# Nanobody replacements against an alligator Myb/SANT-like protein

The target was the Myb/SANT-like DNA-binding domain-containing protein from Alligator mississippiensis.

Target sequence: MSQKAKASSMELTPQEDDTFDACGHNWTQEELEDLINFWSEERIIDRLESRRNKPVYVEIAKGMQVRGHNRDWTQVYCKIKSLRSAFYRAKDANSF

Starting nanobody, numbered sequentially along the chain: EVQLVESGGGLVQAGGSLRLSCVASGIKIRNFFNAWYRQPPGNERDWVATIFLRRIDYADSVKGRFTVSRDNAKNTLYLQMNSLEPEDTATYYCWDYIFQIWGQGTLVTVSS

A model of the two together, with the target as the first chain:
Amino acid sequence: MSQKAKASSMELTPQEDDTFDACGHNWTQEELEDLINFWSEERIIDRLESRRNKPVYVEIAKGMQVRGHNRDWTQVYCKIKSLRSAFYRAKDANSF
Amino acid sequence: EVQLVESGGGLVQAGGSLRLSCVASGIKIRNFFNAWYRQPPGNERDWVATIFLRRIDYADSVKGRFTVSRDNAKNTLYLQMNSLEPEDTATYYCWDYIFQIWGQGTLVTVSS
Repeated sequence: MSQKAKASSMELTPQEDDTFDACGHNWTQEELEDLINFWSEERIIDRLESRRNKPVYVEIAKGMQVRGHNRDWTQVYCKIKSLRSAFYRAKDANSF
Repeated sequence: EVQLVESGGGLVQAGGSLRLSCVASGIKIRNFFNAWYRQPPGNERDWVATIFLRRIDYADSVKGRFTVSRDNAKNTLYLQMNSLEPEDTATYYCWDYIFQIWGQGTLVTVSS
């Protein structure tokens, strides 16, 4: 068994074949944790439901980039939208 | 490392109540995408409820009887189960969509 030491899955394989997904492929657990932590901040969570929320996605993306994640605001927007959609479809995952 | 641990299961008479707990470690459960599922003996796992941020959704079979809540200070997700019926007998699992991990489950047996 390899050194699954957090798999230190460094970003050594850039998006050579990833030409499709607007959210970006392969969000890591660390990226998802940071995204949700930013989303859940008191000063962020309610602003994402307001009409002027593009600056909020930009703010989240800047925080993500400060933490070393290569995600721009459109990828953040797309992933947040995807997570919201998954919430409503959770009932269809009876087996996981 | 992220873990979810369910507890609070047991034997209860029909019409009774139980509260299940799902304690998280390695993550803050406050705002994570979580769900309760259950697996009746000999059957497939069924969805019970989902909570994400401020939204909660329930399976029709448990609406009005089950309530999901969160205690952020204790990093714990709860499932309050009232008016239990024998068909609620199952192993109940806590699931986190973000990290795609299950707890080990807690058995609830509802006797008629």

All structures and binding outcomes here were predicted by computation, and none was measured.

## Candidate 1

F32W/I51Y/F52N changed the binder's CDR1 and CDR2 loops. Phe52 had rested against target Ile36, Trp39 and Phe87, while Ile51 grazed Phe87 and Phe32 had no consistent partner. The candidate ranked far lower than the starting sequence and could not be placed reliably on the target. Trading an aromatic ring for a small polar amide at 52 was a plausible cause, though not tested alone.

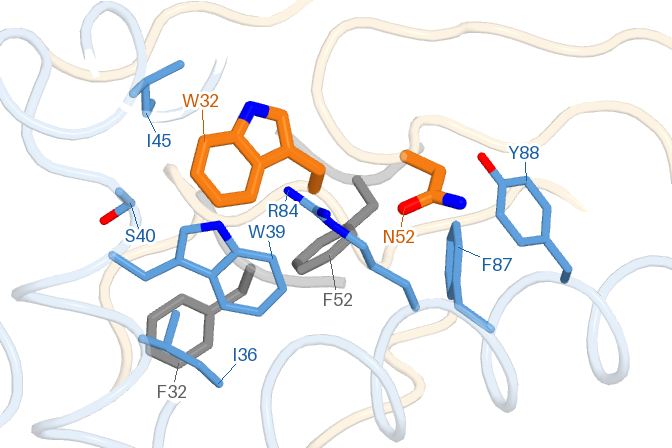
F52N and F32W, with old side chains gray and new ones orange, near target residues in blue, including Ile36, Trp39 and Phe87. The close-ups each come from a single predicted structure, whose polar contacts are dashed; the text counts only contacts that most of the models share.

## Candidate 2

F33L/F52W/Y97M/F99G replaced Phe52 and three more binder aromatics. Phe33 had touched target Ala86 and Phe87, Tyr97 target Leu83 and Ala86, and Phe99 target Gln29 and Glu33. The combination was expected to reduce affinity. No dependable pose emerged, perhaps because so much nonpolar surface was reshaped at once.

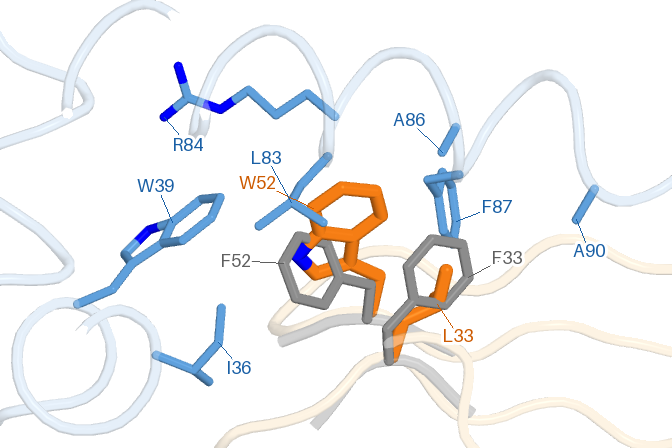
F52W and F33L, laid onto the parent's pose near target Trp39, Ala86 and Phe87.

## Candidate 3

In N31Y/F32L/D57Y/F99N, binder Phe32 and Phe99 changed together with Asn31, which had hydrogen-bonded to target Ser40, and Asp57, which had brushed target Phe87. This candidate came out behind in the prediction. Its placement was too uncertain for contacts to explain why.

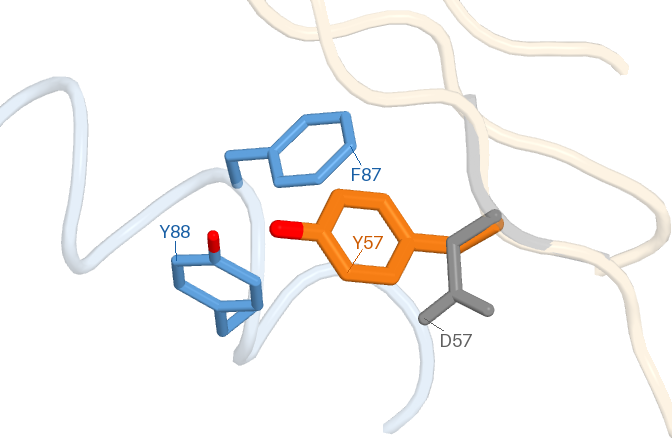
D57Y, laid onto the parent's pose beside target Phe87 and Tyr88.

## Candidate 4

R55K replaced a CDR2 arginine that had leaned on target Phe87 and hydrogen-bonded to target Tyr88. It was expected to enhance affinity greatly, and the candidate became the parent sequence. Lys55 kept both interactions, so the contacts did not explain the gain. Possibly its compact amine fitted there more easily than the broad guanidinium group.

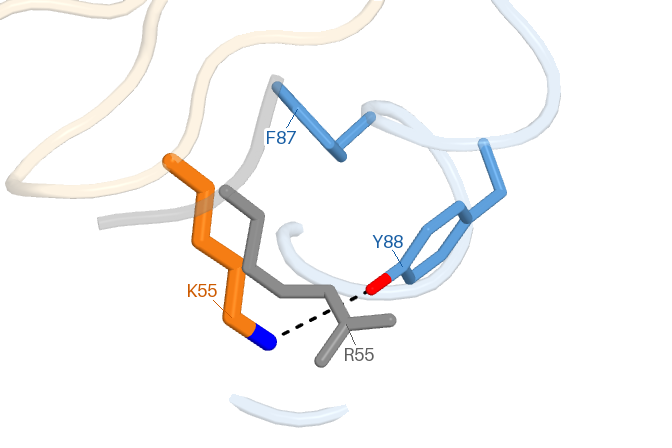
R55K beside target Phe87 and Tyr88.

## Candidate 5

F32P/K55Y/I56V exchanged that lysine and its neighbour Ile56, which only skimmed target Phe87. In the new parent, binder Phe32 had lain against target Glu33 and Ile36. The candidate ranked higher and was carried forward.

Tyr55 touched target Ile45 and Phe87 and hydrogen-bonded to Glu49 instead of Tyr88. Pro32 had no steady partner, but binder Arg30 and Asn31 gained contacts with target Asn37, while a few others, including binder Ile98 with target Leu32, lapsed. The tyrosine's reach or a stiffer CDR1 may have helped.

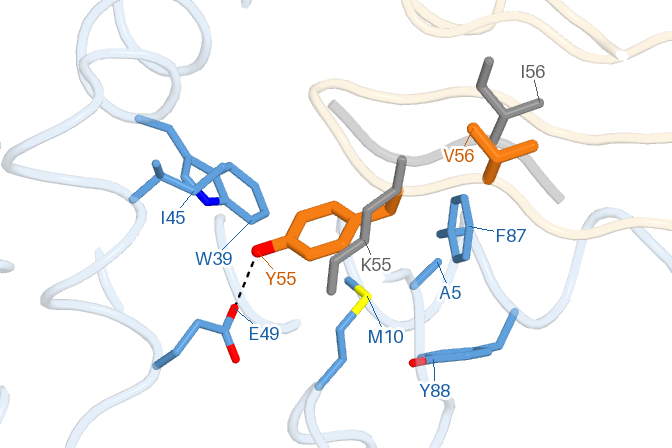
K55Y and I56V with target residues including Ile45, Glu49, Phe87 and Tyr88.

## Candidate 6

P32R/Y55K/D57R/F99H replaced the binder's unengaged Pro32 and its Tyr55, the partner of target Glu49. Asp57 had contacted target Phe87, and Phe99 target Gln29. The result was expected to be a stronger binder and became the parent sequence.

Arg32 hydrogen-bonded to target Asn37, and Lys55 recovered the bond to target Tyr88. Arg57 lay along target Phe87 and Tyr88, bonding to the Phe87 backbone, while His99 kept target Gln29 and added a bond to Glu33. These polar links around the hydrophobic centre probably outweighed the lost contacts, but no single replacement could be credited.

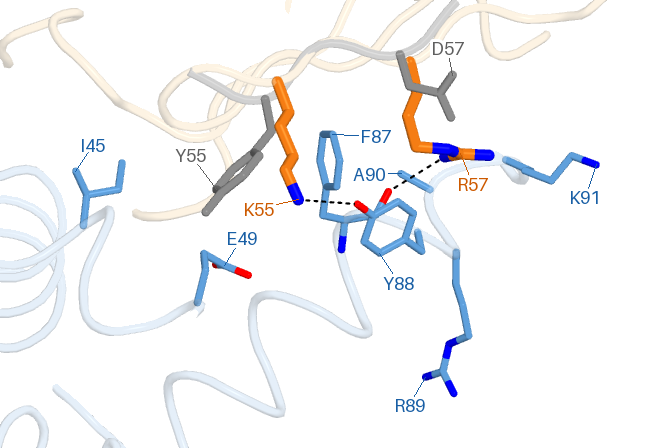
Y55K and D57R near target Glu49, Phe87 and Tyr88.

## Candidate 7

F33D/R57S/Y97I/I98E involved all three binder loops. Phe33 and Arg57 had shared target Phe87, Tyr97 had met target Leu83, and Ile98 had sat against the target helix bearing Gln29, Leu32, Glu33 and Ile36. The candidate came out far behind in the prediction, with no credible pose. Putting carboxylates against largely nonpolar surface was a likely problem, since they are costly to strip of water.

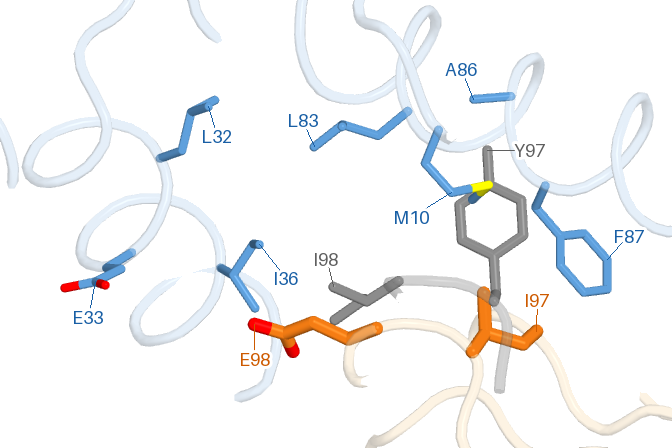
I98E and Y97I near target Leu32, Glu33, Ile36 and Leu83.

## Candidate 8

Next came F52L/L53R/Y97F/H99F. Binder Phe52 had spanned target Ile36, Trp39, Leu83 and Phe87, and Leu53 had covered target Trp39, Ser40 and Ile45. Tyr97 had touched target Leu83, and His99 had bonded to target Glu33. This set was expected to reduce affinity sharply.

Leu52 reached only target Trp39 and Phe87, Phe97 moved to target Ala90 and Phe96, and Phe99 lacked the histidine's bond. Arg53 bonded to the target Trp39 backbone but approached target Arg84, and the salt bridge from binder Arg54 to target Asp46 disappeared. Thinner packing and charge repulsion may both have contributed.

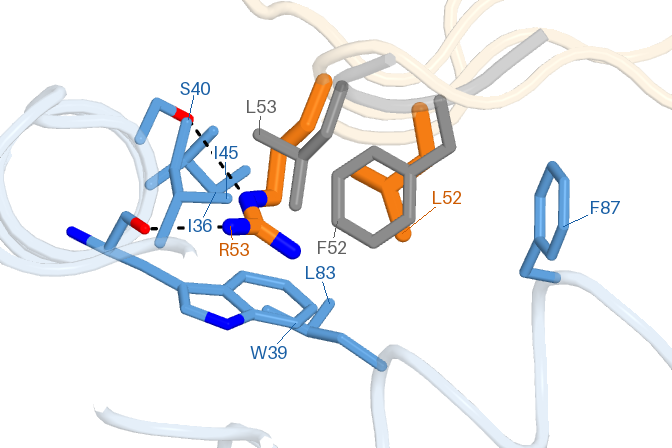
L53R and F52L near target Ile36, Trp39, Ile45 and Phe87.

## Candidate 9

F33Y/L53I/W95N/Y97Q altered binder Phe33 and Leu53, on target Phe87 and Trp39 respectively, and two CDR3 aromatics, Trp95 on target Phe96 and Tyr97 on target Leu83. It ranked far lower than the parent sequence. Tyr33 hydrogen-bonded to the target backbone at Ala86 and Phe87, but Ile53 lost target Ser40, and neither Asn95 nor Gln97 held a stable contact. The new bonds apparently could not make up for the missing packing.

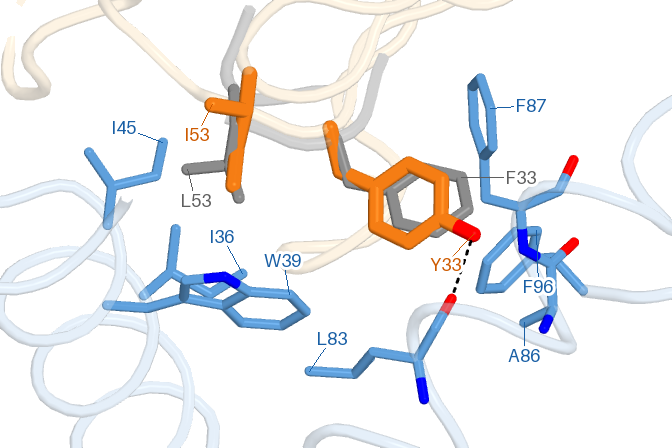
F33Y and L53I near target Trp39, Ile45, Ala86 and Phe87.

## Candidate 10

R32G/F33W/F52Y changed the binder arginine bonded to target Asn37 and both phenylalanines touching target Phe87. The candidate was expected to be a much weaker binder, and its position on the target was unresolved. Larger, more polar rings may have fitted poorly, or glycine may have loosened CDR1.

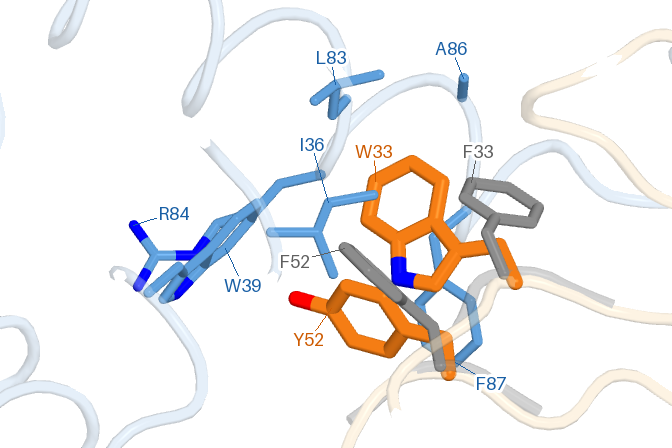
F33W and F52Y near target Trp39, Leu83, Ala86 and Phe87.

## Candidate 11

F33G/I51L/F52L/Y97I replaced the binder's three rings facing target Leu83, Ala86 and Phe87, plus Ile51 at the fringe of that patch. It ranked far lower. No trustworthy pose was found, plausibly because the smaller side chains left this hydrophobic surface poorly covered.

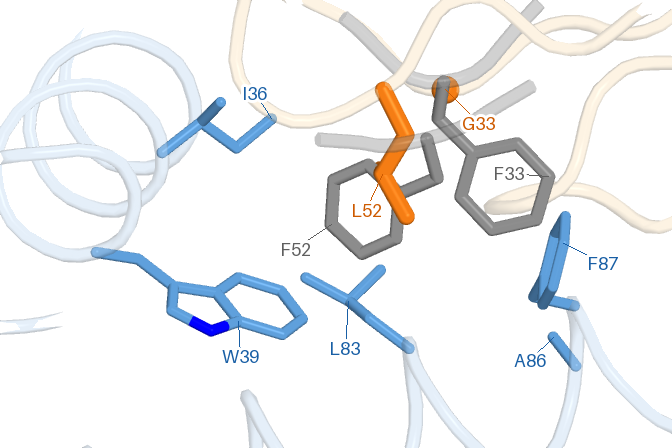
F52L and F33G near target Ile36, Trp39, Leu83 and Phe87.

## Candidate 12

F33W alone enlarged the CDR1 ring that had rested on target Ala86 and Phe87. It came out behind in the prediction. Trp33 kept both partners and added target Leu83, but binder Phe52 lost Leu83 and binder Thr50 lost target Ala90. The indole seemed to gain its contact at its neighbours' expense.

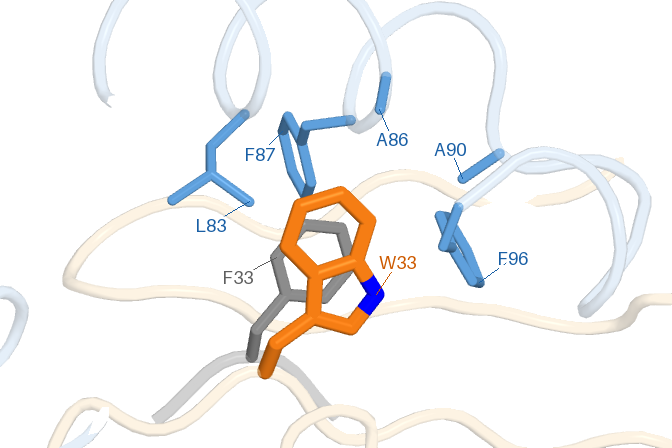
F33W beside target Leu83, Ala86, Phe87 and Ala90.

## Candidate 13

N31S shortened the CDR1 side chain that had touched and hydrogen-bonded to target Ser40. This replacement was expected to reduce affinity. Ser31 made only glancing contact with target Ile36 and Ser40, and binder Arg32 lost its bond to target Asn37. Serine was probably too short to hold this part of the loop as asparagine had.

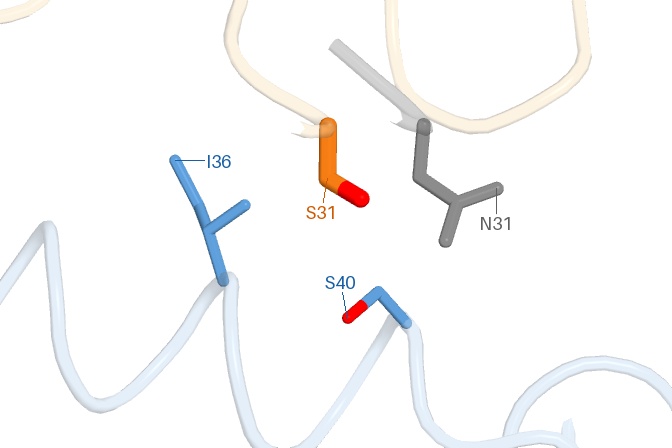
N31S beside target Ile36 and Ser40.

## Candidate 14

T50M/I51F/F52W enlarged three consecutive CDR2 residues. Thr50 had touched target Phe87 and Ala90, Ile51 had scarcely reached Phe87, and Phe52 had occupied the hydrophobic centre. The candidate ranked far lower than the parent sequence.

The pose shifted, with Met50 against target Phe87, Tyr88 and Lys91, and Trp52 against target Trp39, Arg84 and Phe87. Binder Arg54 gained a salt bridge to target Glu42, but the CDR1 hydrogen bonds to target Asn37 and Ser40 broke. The added bulk may have levered the binder out of register.

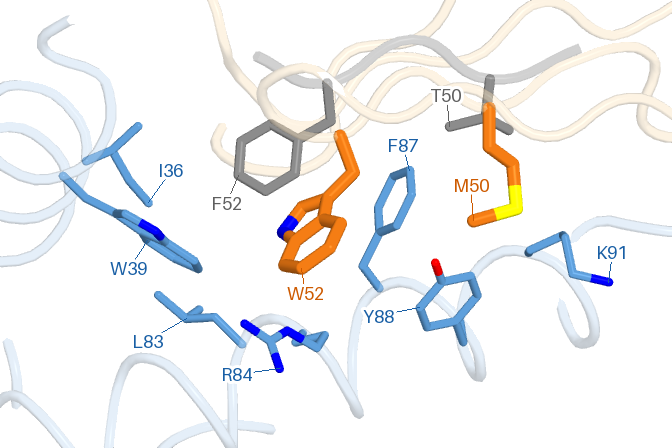
F52W and T50M near target Trp39, Arg84, Phe87 and Lys91.

## Candidate 15

F52W/L53V/Y97F/I98H changed the CDR2 pair on target Trp39, along with binder Tyr97 on target Leu83 and Ile98 on the helix around target Leu32. It was expected to be a far weaker binder and gave no reliable pose. Crowding at 52 and added polarity at 98 were possible causes that could not be separated.

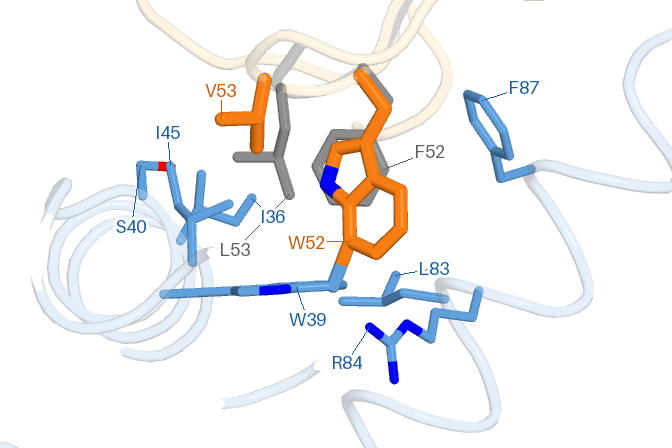
F52W and L53V near target Ile36, Trp39, Ile45 and Phe87.

## Candidate 16

F52Y/L53M/R57Y varied the same CDR2 pair and binder Arg57, which had bonded to the target Phe87 backbone. The prediction put it far behind, without a well-defined complex. A hydroxyl in the nonpolar centre, or the loss of the arginine's bond, might have been responsible.

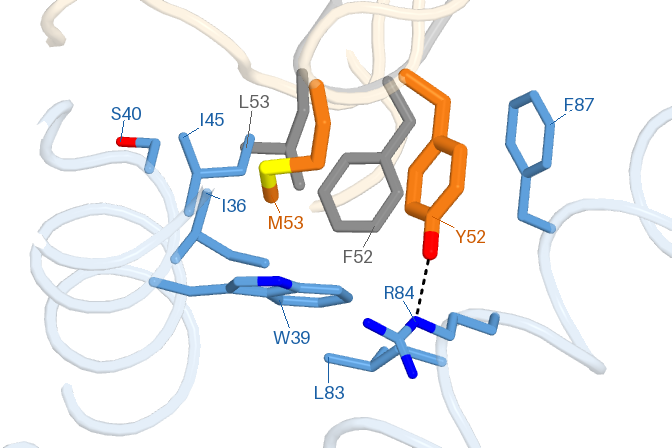
F52Y and L53M near target Trp39, Ser40, Ile45 and Phe87.

## Candidate 17

In R32S/R54L/V56W/W95I, binder Arg32 had bonded to target Asn37, and Arg54 had touched target Ile45 while pairing with Asp46. Val56 had just reached target Phe87, and Trp95 had rested on target Phe96. The set was expected to reduce affinity greatly.

Leu54 retained target Ile45 without the salt bridge, Ser32 and Ile95 had no lasting contacts, and Trp56 remained marginal. The likely cost was giving up several peripheral anchors for little in return.

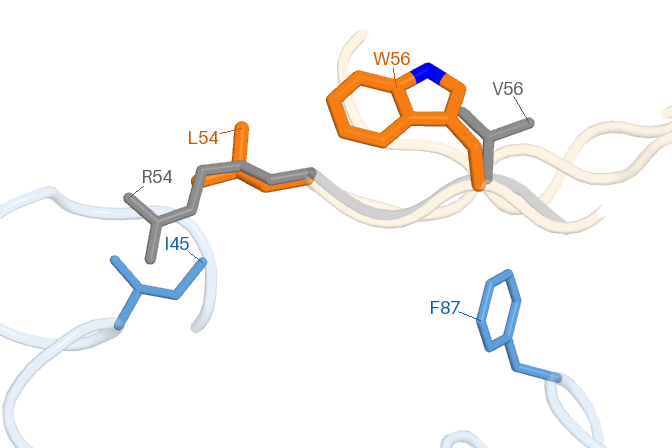
R54L and V56W near target Ile45 and Phe87, with the old binder laid onto the new pose.

## What the predictions favored

Candidate 6 was the best overall and ranked far higher than the start, with a confidently predicted interface. It carried F32R/R55K/I56V/D57R/F99H.

Final sequence: EVQLVESGGGLVQAGGSLRLSCVASGIKIRNRFNAWYRQPPGNERDWVATIFLRKVRYADSVKGRFTVSRDNAKNTLYLQMNSLEPEDTATYYCWDYIHQIWGQGTLVTVSS

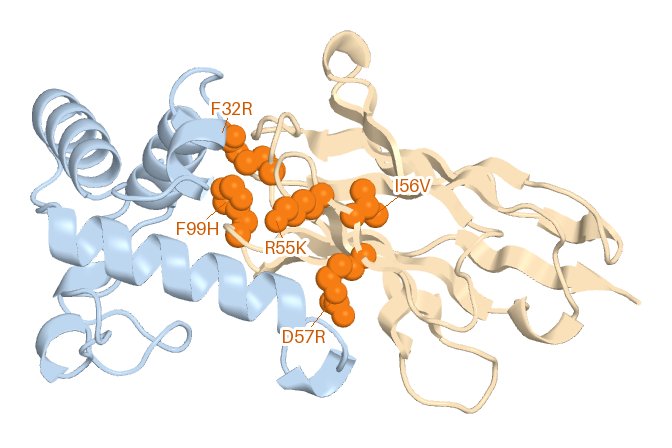
The whole final complex, with the target pale blue, the binder pale orange and side chains that differ from the start as orange spheres.

The predictions favored a closely fitted hydrophobic centre. Binder Phe33, Phe52, Leu53 and Ile98 covered the target surface around Ile36, Trp39, Ile45 and Phe87, with aromatic Tyr97 on target Leu83 and Trp95 on target Phe96. Framework Tyr37, Trp47 and Trp102, never varied, extended the contact toward the target's C-terminal end.

Around that centre, they favored polar side chains long enough to reach a partner. Binder Asn31, Arg32, Arg54, Lys55, Arg57 and His99 met target Ser40, Asn37, Asp46, Tyr88, the Phe87 backbone and Glu33, respectively. The clearest preferences came from single replacements in the binder: lysine over arginine at 55, asparagine over serine at 31, and phenylalanine over tryptophan at 33.

Every candidate that replaced binder Phe33, Phe52, Leu53, Trp95, Tyr97 or Ile98 ranked lower, although only Phe33 was changed alone. With that caution, the predictions argued against resizing the central rings, putting charge on the nonpolar patch or positive charge near target Arg84, and surrendering the hydrogen bonds and salt bridge at the rim.